Design review of a nanobody against a Morganellaceae fimbrial operon regulator

Target, the regulator or possibly one domain of it: MIKYNVNEEFVRASQRVNDINKLIGFFLKDIRKSNNLTGEEIAKKLDISQQQWSRYERGVNKLSLDKLLVILLILDVSPHEVLDYLFDYIATEVKKENALDAMIFT

Starting nanobody: QVQLVESGGGVVQPGRSLRLSCAASGFIFSINRMGWYRQAPGKQRELVASISGFTGDANYADSVKGRFTISRDNSKNTMYLQMNSLKPEDTAVYYCAKLRWSGVGFVVDYWGQGTQVTVSS

This is the structural model for those sequences.
């Protein structure tokens, strides 16, 4: 079992994050753009409409874990990069709460 | 596959400036947190600055705040460190690093080879 360091500052910062679906949506947009793909092109690869893809990118629709894994496989993106991305954002939110040193433990 | 190549080091007088570059390849640069570390003779390697992939938000060691600026250009897969008002205490080998989430914080995933910065009269 993988344990997270759930201290009070990190929990408070994560609660200020609007919606995890929106963070995933930003991630999807970034990896799509890094692959030089349009919304239409990625939607075609996933056999969904461009409108459905846009909703994932905007965080309006929940993205199930199985769909996320398929997207990552098609784009050759490691699941670790998703976690790194999410916690990078949360760490930035902890900094805004004035707890800079709590985010860097190396 | 992952490669981090630093450049821009050299010998300068106190009060002068240097700009370090780190060319990255073998991973998706734009979504990864990156950092600069340094190691002075006889000391442990320490974080100098880090920069978020998503937000571009920067963190600095207290010893360099106001003098150093970390930045990135995702279109060139390159990170920079602008070092102003250099002091003899800044003399070190500077390392580019790709960071990863360890479960409790960010740690170094991959190191570059390092570039020497020497600040002396």
């Amino acid at each position: 079992m993988i344990k997270y360091n759930v201290n009070e500052e990190f929990v408070r910062a994560s609660q200020r994050v609007n919606d995890i679906n929106k963070l995933i949506g930003f991630f999807l947009k970034d990896i799509r753009k890094s692959n030089n793909l349009t919304g239409e092109e990625i939607a075609k690869k996933l056999d969904i409409s461009q409108q459905q893809w846009s909703r994932y990118e905007r965080g309006v629709n929940k993205l199930s874990l199985d769909k996320l894994l398929v997207i990552l496989l098609i784009l050759d993106v490691s699941p670790h990069e998703v976690l790194d991305y999410l916690f990078d954002y949360i760490a930035t939110e902890v900094k805004k709460e004035n707890a800079l040193d709590a985010m860097i433990f190396t | 596959q992952v490669q981090l190549v630093e450049s821009g080091g050299g010998v300068v007088q106190p009060g002068r400036s240097l700009r370090l570059s780190c060319a990255a390849s073998g991973f998706i640069f734009s979504i990864n947190r990156m950092g600069w570390y340094r190691q002075a003779p006889g000391k442990q390697r320490e974080l100098v600055a880090s920069i978020s992939g998503f937000t571009g938000d920067a963190n600095y060691a207290d010893s360099v705040k106001g003098r150093f600026t970390i930045s990135r250009d995702n279109s060139k897969n390159t990170m920079y460190l602008q070092m102003n008002s250099l002091k003899p205490e800044d003399t070190a080998v500077y390392y580019c690093a790709k960071l990863r989430w360890s479960g409790v914080g960010f740690v170094v995933d991959y190191w570059g080879q390092g570039t020497q910065v020497t600040v002396s009269s």

The site is largely helical, mixing the target's aromatic F10, F27, Y85, F87 and Y89 with its acidic E81, D84 and D88. Numbering runs sequentially along each chain, not by an antibody scheme. All structures and binding effects are computed rather than measured.

The first design is N32Y+W101Y. In the start, CDR1's N32 grazes target E81 and D84, while CDR3's W101 lies against target F10, D84 and F87, with a backbone hydrogen bond to D84. Computed binding goes down, and the start remains the running best. The new pose is uncertain, but tyrosine may cover the aromatic patch less fully.

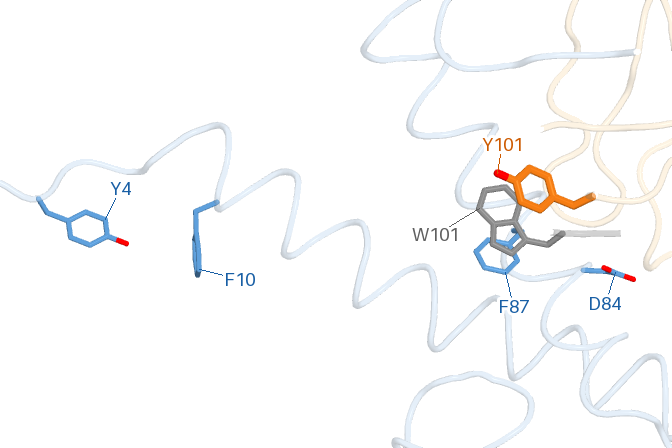
W101Y near target F10, D84 and F87, with the old side chain gray, the new one orange and target residues blue. Only one of the repeated predictions is pictured each time, with dashes for its possible hydrogen bonds; the text goes by what most predictions agree on, which may be fewer bonds.

In A58V+G105Y, CDR2's A58 begins with a backbone hydrogen bond to target K95, and CDR3's G105 has no stable partner. Predicted affinity is about the same, so neither change is kept. V58 retains the bond, and Y105 reaches target I104 and T106 in a shifted pose. W101 loses target D84, possibly offsetting the gains.

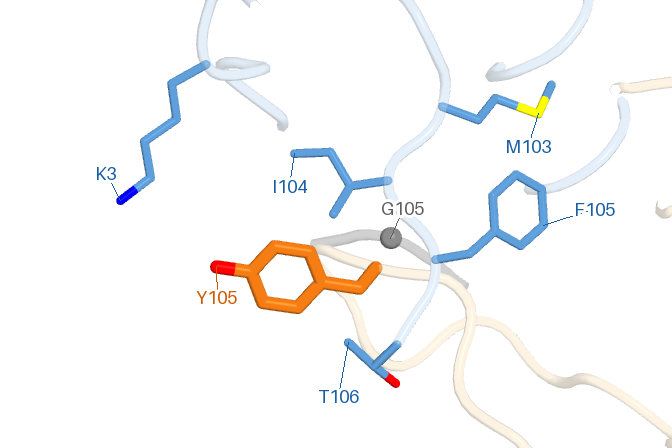
G105Y beside target I104, F105 and T106.

R33N+G105L pairs that glycine with CDR1's R33, which forms a salt bridge to target D88. The modelled interface deteriorates sharply, leaving no reliable pose. Short, neutral asparagine cannot replace the charge pair, a plausible cause, though leucine may contribute.

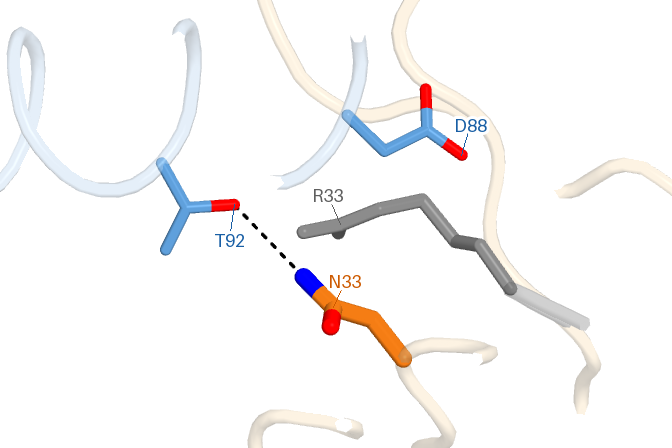
R33N with target D88 and T92.

I31S+W101L replaces both the tryptophan on the aromatic patch and CDR1's I31, which rests against target F27, D30, E81 and Y85. Predicted affinity is far lower. The placement is uncertain, but both changes remove nonpolar surface that probably covers target rings.

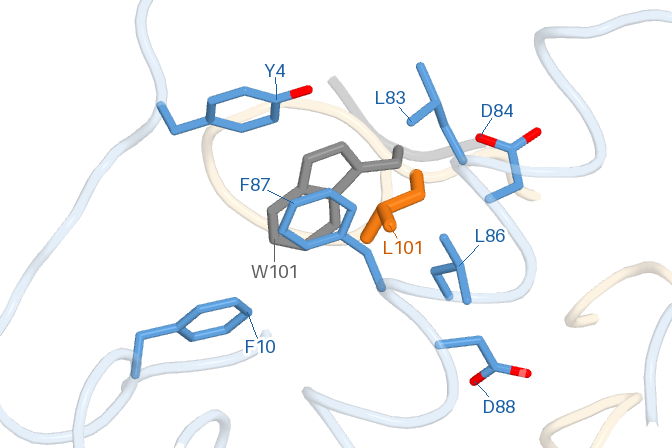
W101L overlaid on the earlier pose, near target F10, D84 and F87.

D57N+W101L combines the same leucine with a change at CDR2's D57, which touches target T92 and pairs with target K95. Computed binding goes down steeply, with no dependable pose. Losing either the salt bridge or the broad indole ring could be responsible.

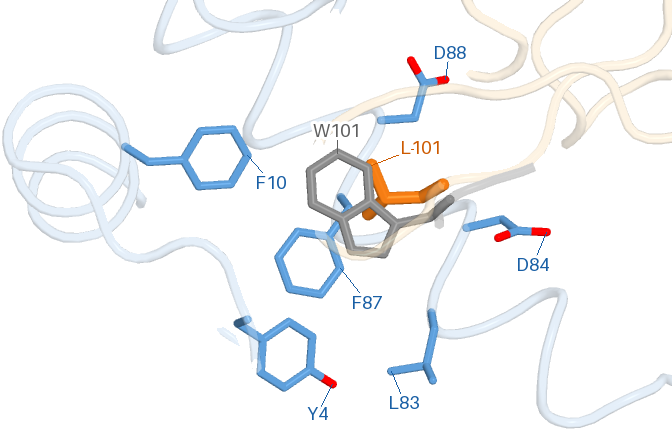
W101L placed on the earlier pose, among target F10, D84, F87 and D88.

D57S+V104W removes that same charge and enlarges CDR3's V104, which has no consistent contact. The pair is predicted to be harmful. No trustworthy pose emerges, so the missing salt bridge and the added bulk both remain suspects.

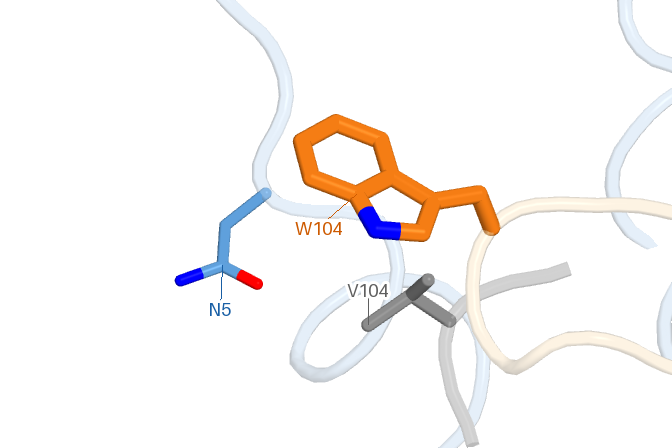
V104W beside target N5.

In G53A+V108P, CDR2's G53 has a backbone hydrogen bond to target D88, while CDR3's V108 makes no lasting contact. The modelled interface improves, and this becomes the running best. A53 keeps the bond and P108 stays unengaged, while binder R33 gains target F105 and framework L47 gains target F105 and T106. Either change could help by restricting loop flexibility.

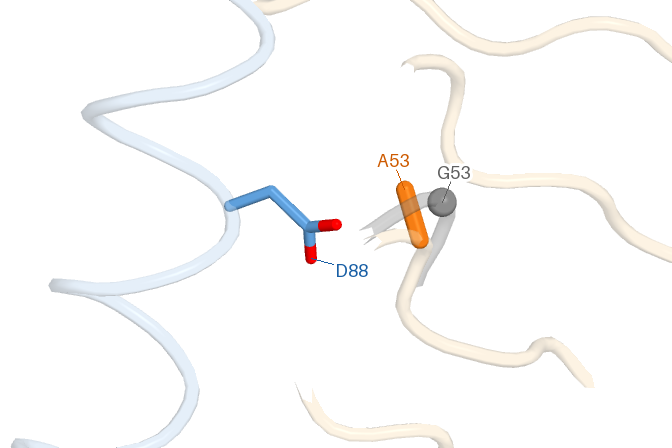
G53A next to target D88.

On this new background comes R33Y+G103A+V104N. R33 contacts target D88 and F105, G103 has no regular partner, and V104 brushes target M103 and I104. Predicted affinity is lower. Y33 still touches D88 but cannot form the salt bridge, a likely cost. A103 adds no contact, N104 only skims the target's N-terminus, and framework contacts with target T106 disappear.

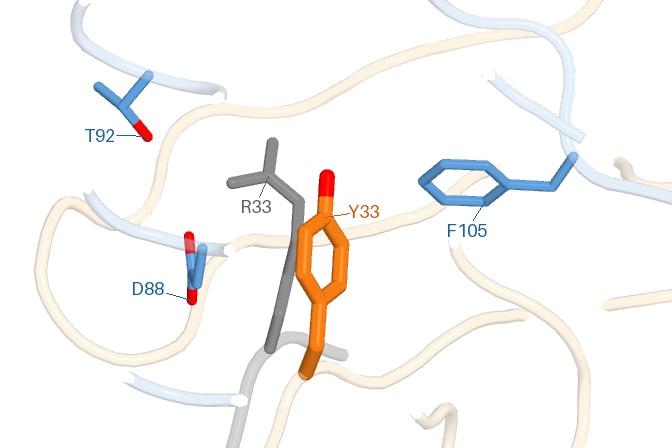
R33Y with target D88, T92 and F105.

S52Y+T55M alters CDR2, where S52 hydrogen-bonds to target D88 and T55 sits against target Y89 and T92. Computed binding goes down heavily. The complex cannot be placed with confidence; larger side chains may crowd this close approach to the helix.

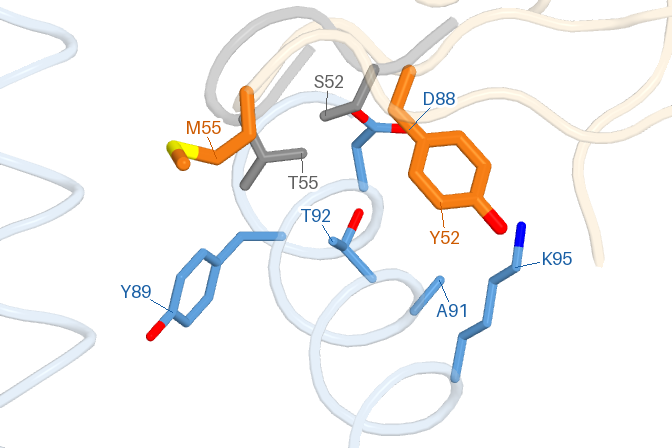
S52Y+T55M near target D88, Y89 and T92.

For N32D+D57S, the running best has N32 lightly touching target E81 and D57 against target T92. The combination is predicted to be very harmful, and its pose is unresolved. An acid near E81 may be repelled, or D57 may be missed; this design cannot separate the two.

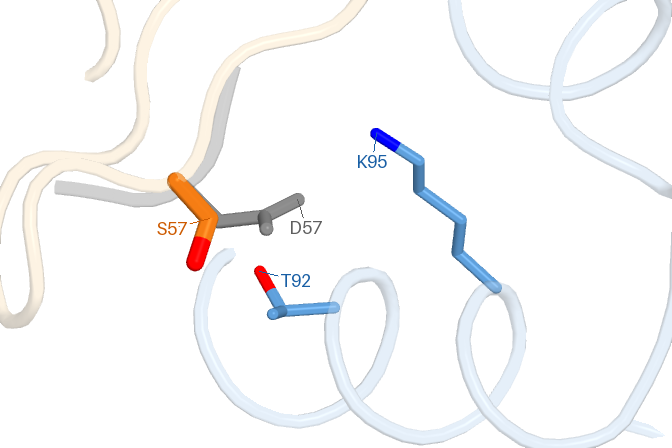
D57S superimposed on the earlier pose, with target T92 and K95.

I28N+D57T+F106Y spans all three loops. I28 contacts target I31 and S34, D57 meets target T92, and F106 lies against target F87, D88 and F105, with a backbone bond to target I104. Predicted affinity is much lower. Without a reliable pose, blame cannot be divided between added polarity and the lost aspartate.

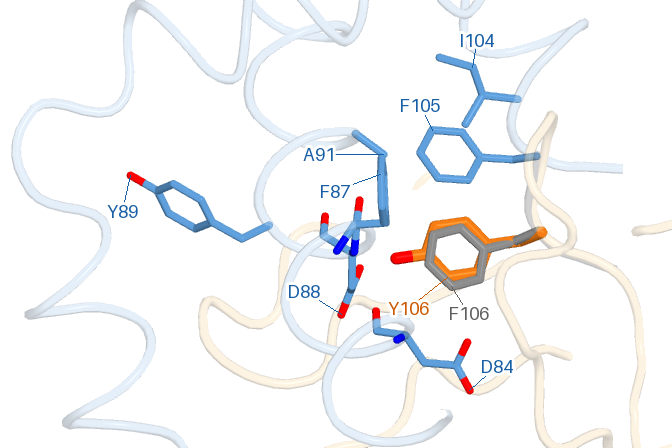
F106Y laid over the earlier pose, near target F87, D88 and F105.

I31L+W101D changes the isoleucine against target F27 and Y85 and the tryptophan against target F10, D84 and F87. The modelled interface deteriorates severely, and its geometry is uncertain. Aspartate probably sacrifices aromatic packing while bringing negative charge toward D84.

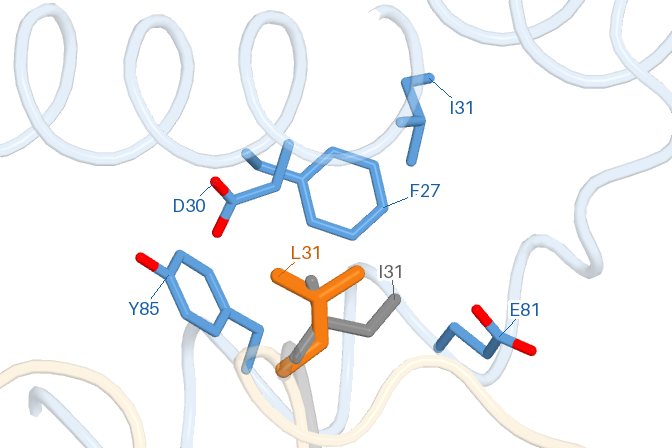
I31L among target F27, D30, I31, E81 and Y85.

V104T+F106R alters the marginal valine near target M103 and I104 and the ring contacting target F87, D88 and F105. Computed binding goes down a long way, with no clear pose. Arginine may suit those aromatic neighbours poorly despite the nearby acid, though threonine's share is unknown.

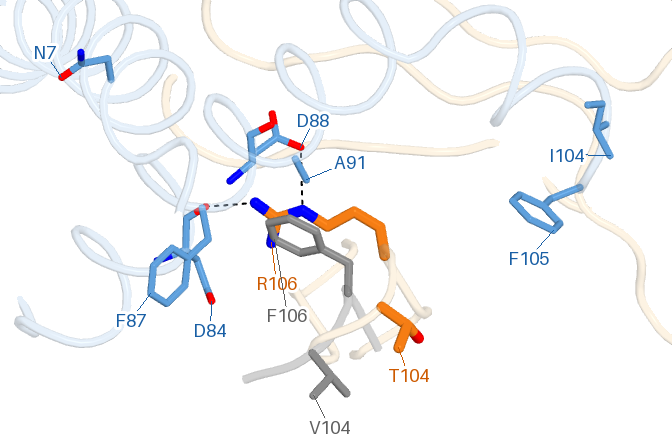
V104T+F106R with target F87, D88, I104 and F105.

N32D+T55H revisits the asparagine at the edge of target E81 and the threonine on target Y89 and T92. Predicted affinity is higher, and both changes enter the running best. Their own contacts do not explain this: D32 faces like charges at target E81 and D84, and H55 has no stable partner. The benefit may be indirect, as binder K98 now pairs with target E81, S52 bonds to target T92, and F54 meets target D88.

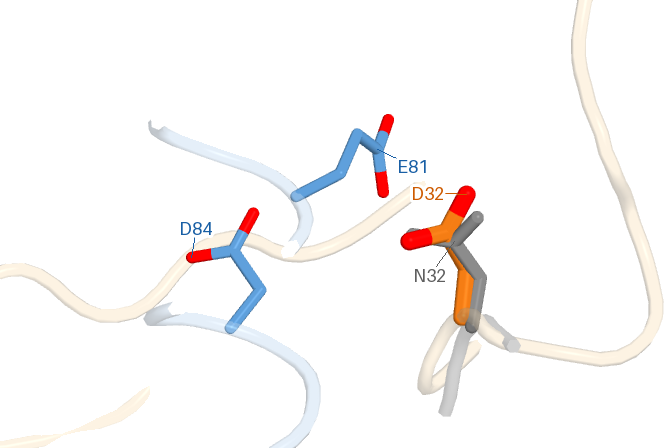
N32D beside target E81 and D84.

I31L+D57S+G105S changes the isoleucine on target F27 and Y85, the aspartate paired with target K95, and the unengaged glycine. Together they are predicted to be strongly harmful, and no credible pose results. I31L and D57S have each appeared in earlier losses, which casts suspicion on both without isolating either.

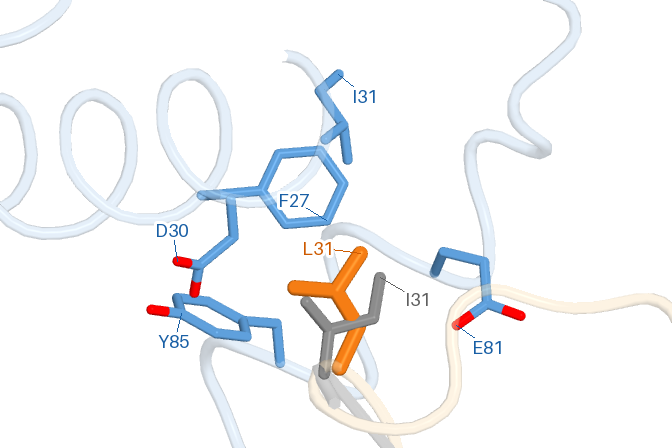
I31L overlaid on the earlier pose, with target F27, D30 and Y85.

In D32K+F54P+H55T, D32 starts near the target's acids, F54 contacts target Y85, D88 and Y89, and H55 lacks a partner. The modelled interface improves, giving a new running best. K32 forms salt bridges with target E81 and D84, P54 keeps the phenylalanine's partners, and the restored T55 regains target Y89 and T92. Turning repulsion into attraction is a plausible reason, although binder K98 loses its salt bridge and no change is tested alone.

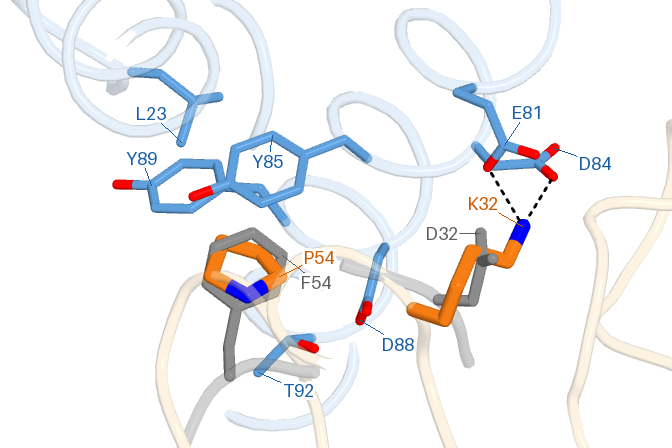
D32K+F54P near target E81, D84, Y85, D88 and Y89.

I28T+I31V trims two CDR1 isoleucines, the first against target I31 and S34, the second against target F27, D30, I31, E81 and Y85. Computed binding is essentially unchanged, and the running best stays. T28 keeps its partners and adds a hydrogen bond to S34, while V31 holds only F27 and Y85. Those rings may be the contacts that matter most there.

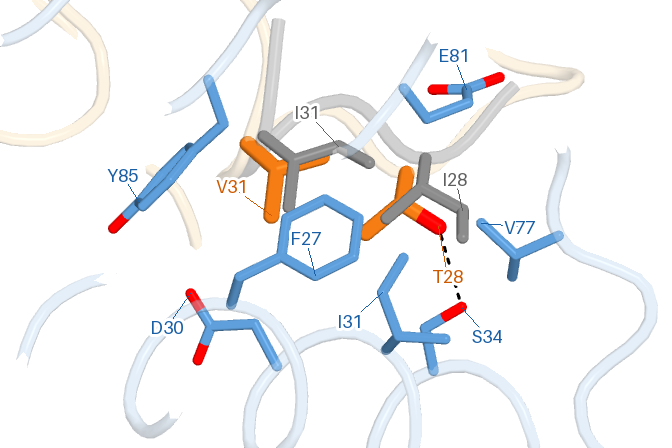
I28T+I31V with target F27, I31, S34 and Y85.

S30L+R100K changes two peripheral residues: CDR1's S30 just reaches target D30, and CDR3's R100 grazes target D84. Predicted affinity is lower. L30 now rests against D30 and K100 remains marginal, while binder I28, I31 and S52 lose contacts with target S34, D30 and T92 respectively. Leucine's bulk may displace its neighbours.

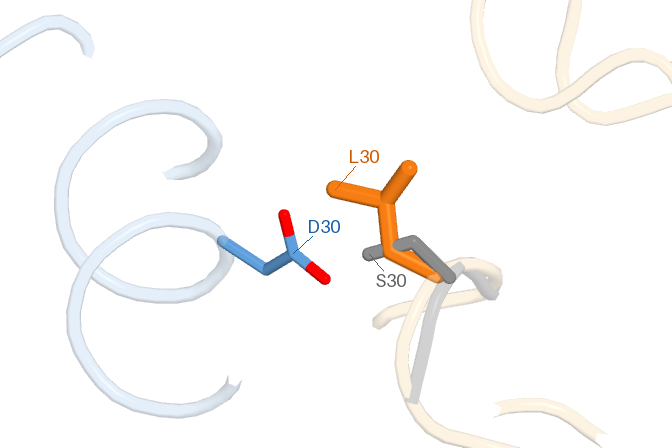
S30L next to target D30.

The best design overall carries N32K+G53A+F54P+V108P, with a confidently modelled interface and far higher predicted affinity than the start.

Its sequence: QVQLVESGGGVVQPGRSLRLSCAASGFIFSIKRMGWYRQAPGKQRELVASISAPTGDANYADSVKGRFTISRDNSKNTMYLQMNSLKPEDTAVYYCAKLRWSGVGFVPDYWGQGTQVTVSS

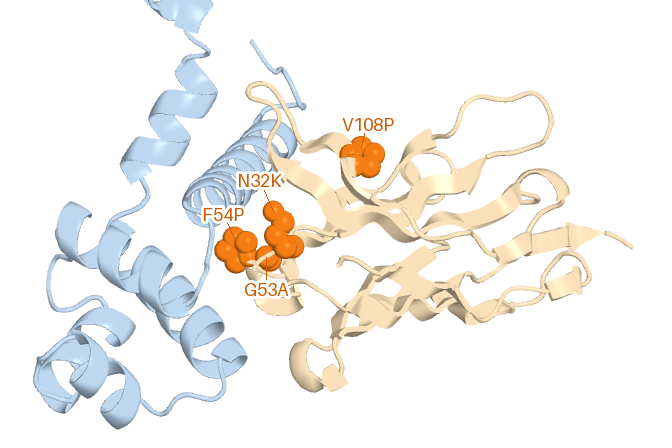
The final complex, with the target pale blue, the binder pale orange and side chains that differ from the start as orange spheres.

The predictions favor a binder that meets this target's acids with positive charge and hydrogen bonds: K32 toward target E81 and D84, and R33, S52 and the backbone at position 53 around target D88. They also favor nonpolar cover for its rings, with W101 on target F10 and F87, F106 on target F87, and a beta-branched isoleucine or valine at binder position 31 on target F27 and Y85. Compact A53 and P54 suit the approach to the helix, with P108 outside the interface. Binder D57, finally paired with target K96, is worth keeping, since every design replacing it has lower computed binding.

The predictions argue against replacing binder R33, W101 or F106, enlarging S52, or putting leucine at binder position 30 or 31. Because all changes come in combinations, these preferences are inferences, firmest where several designs agree.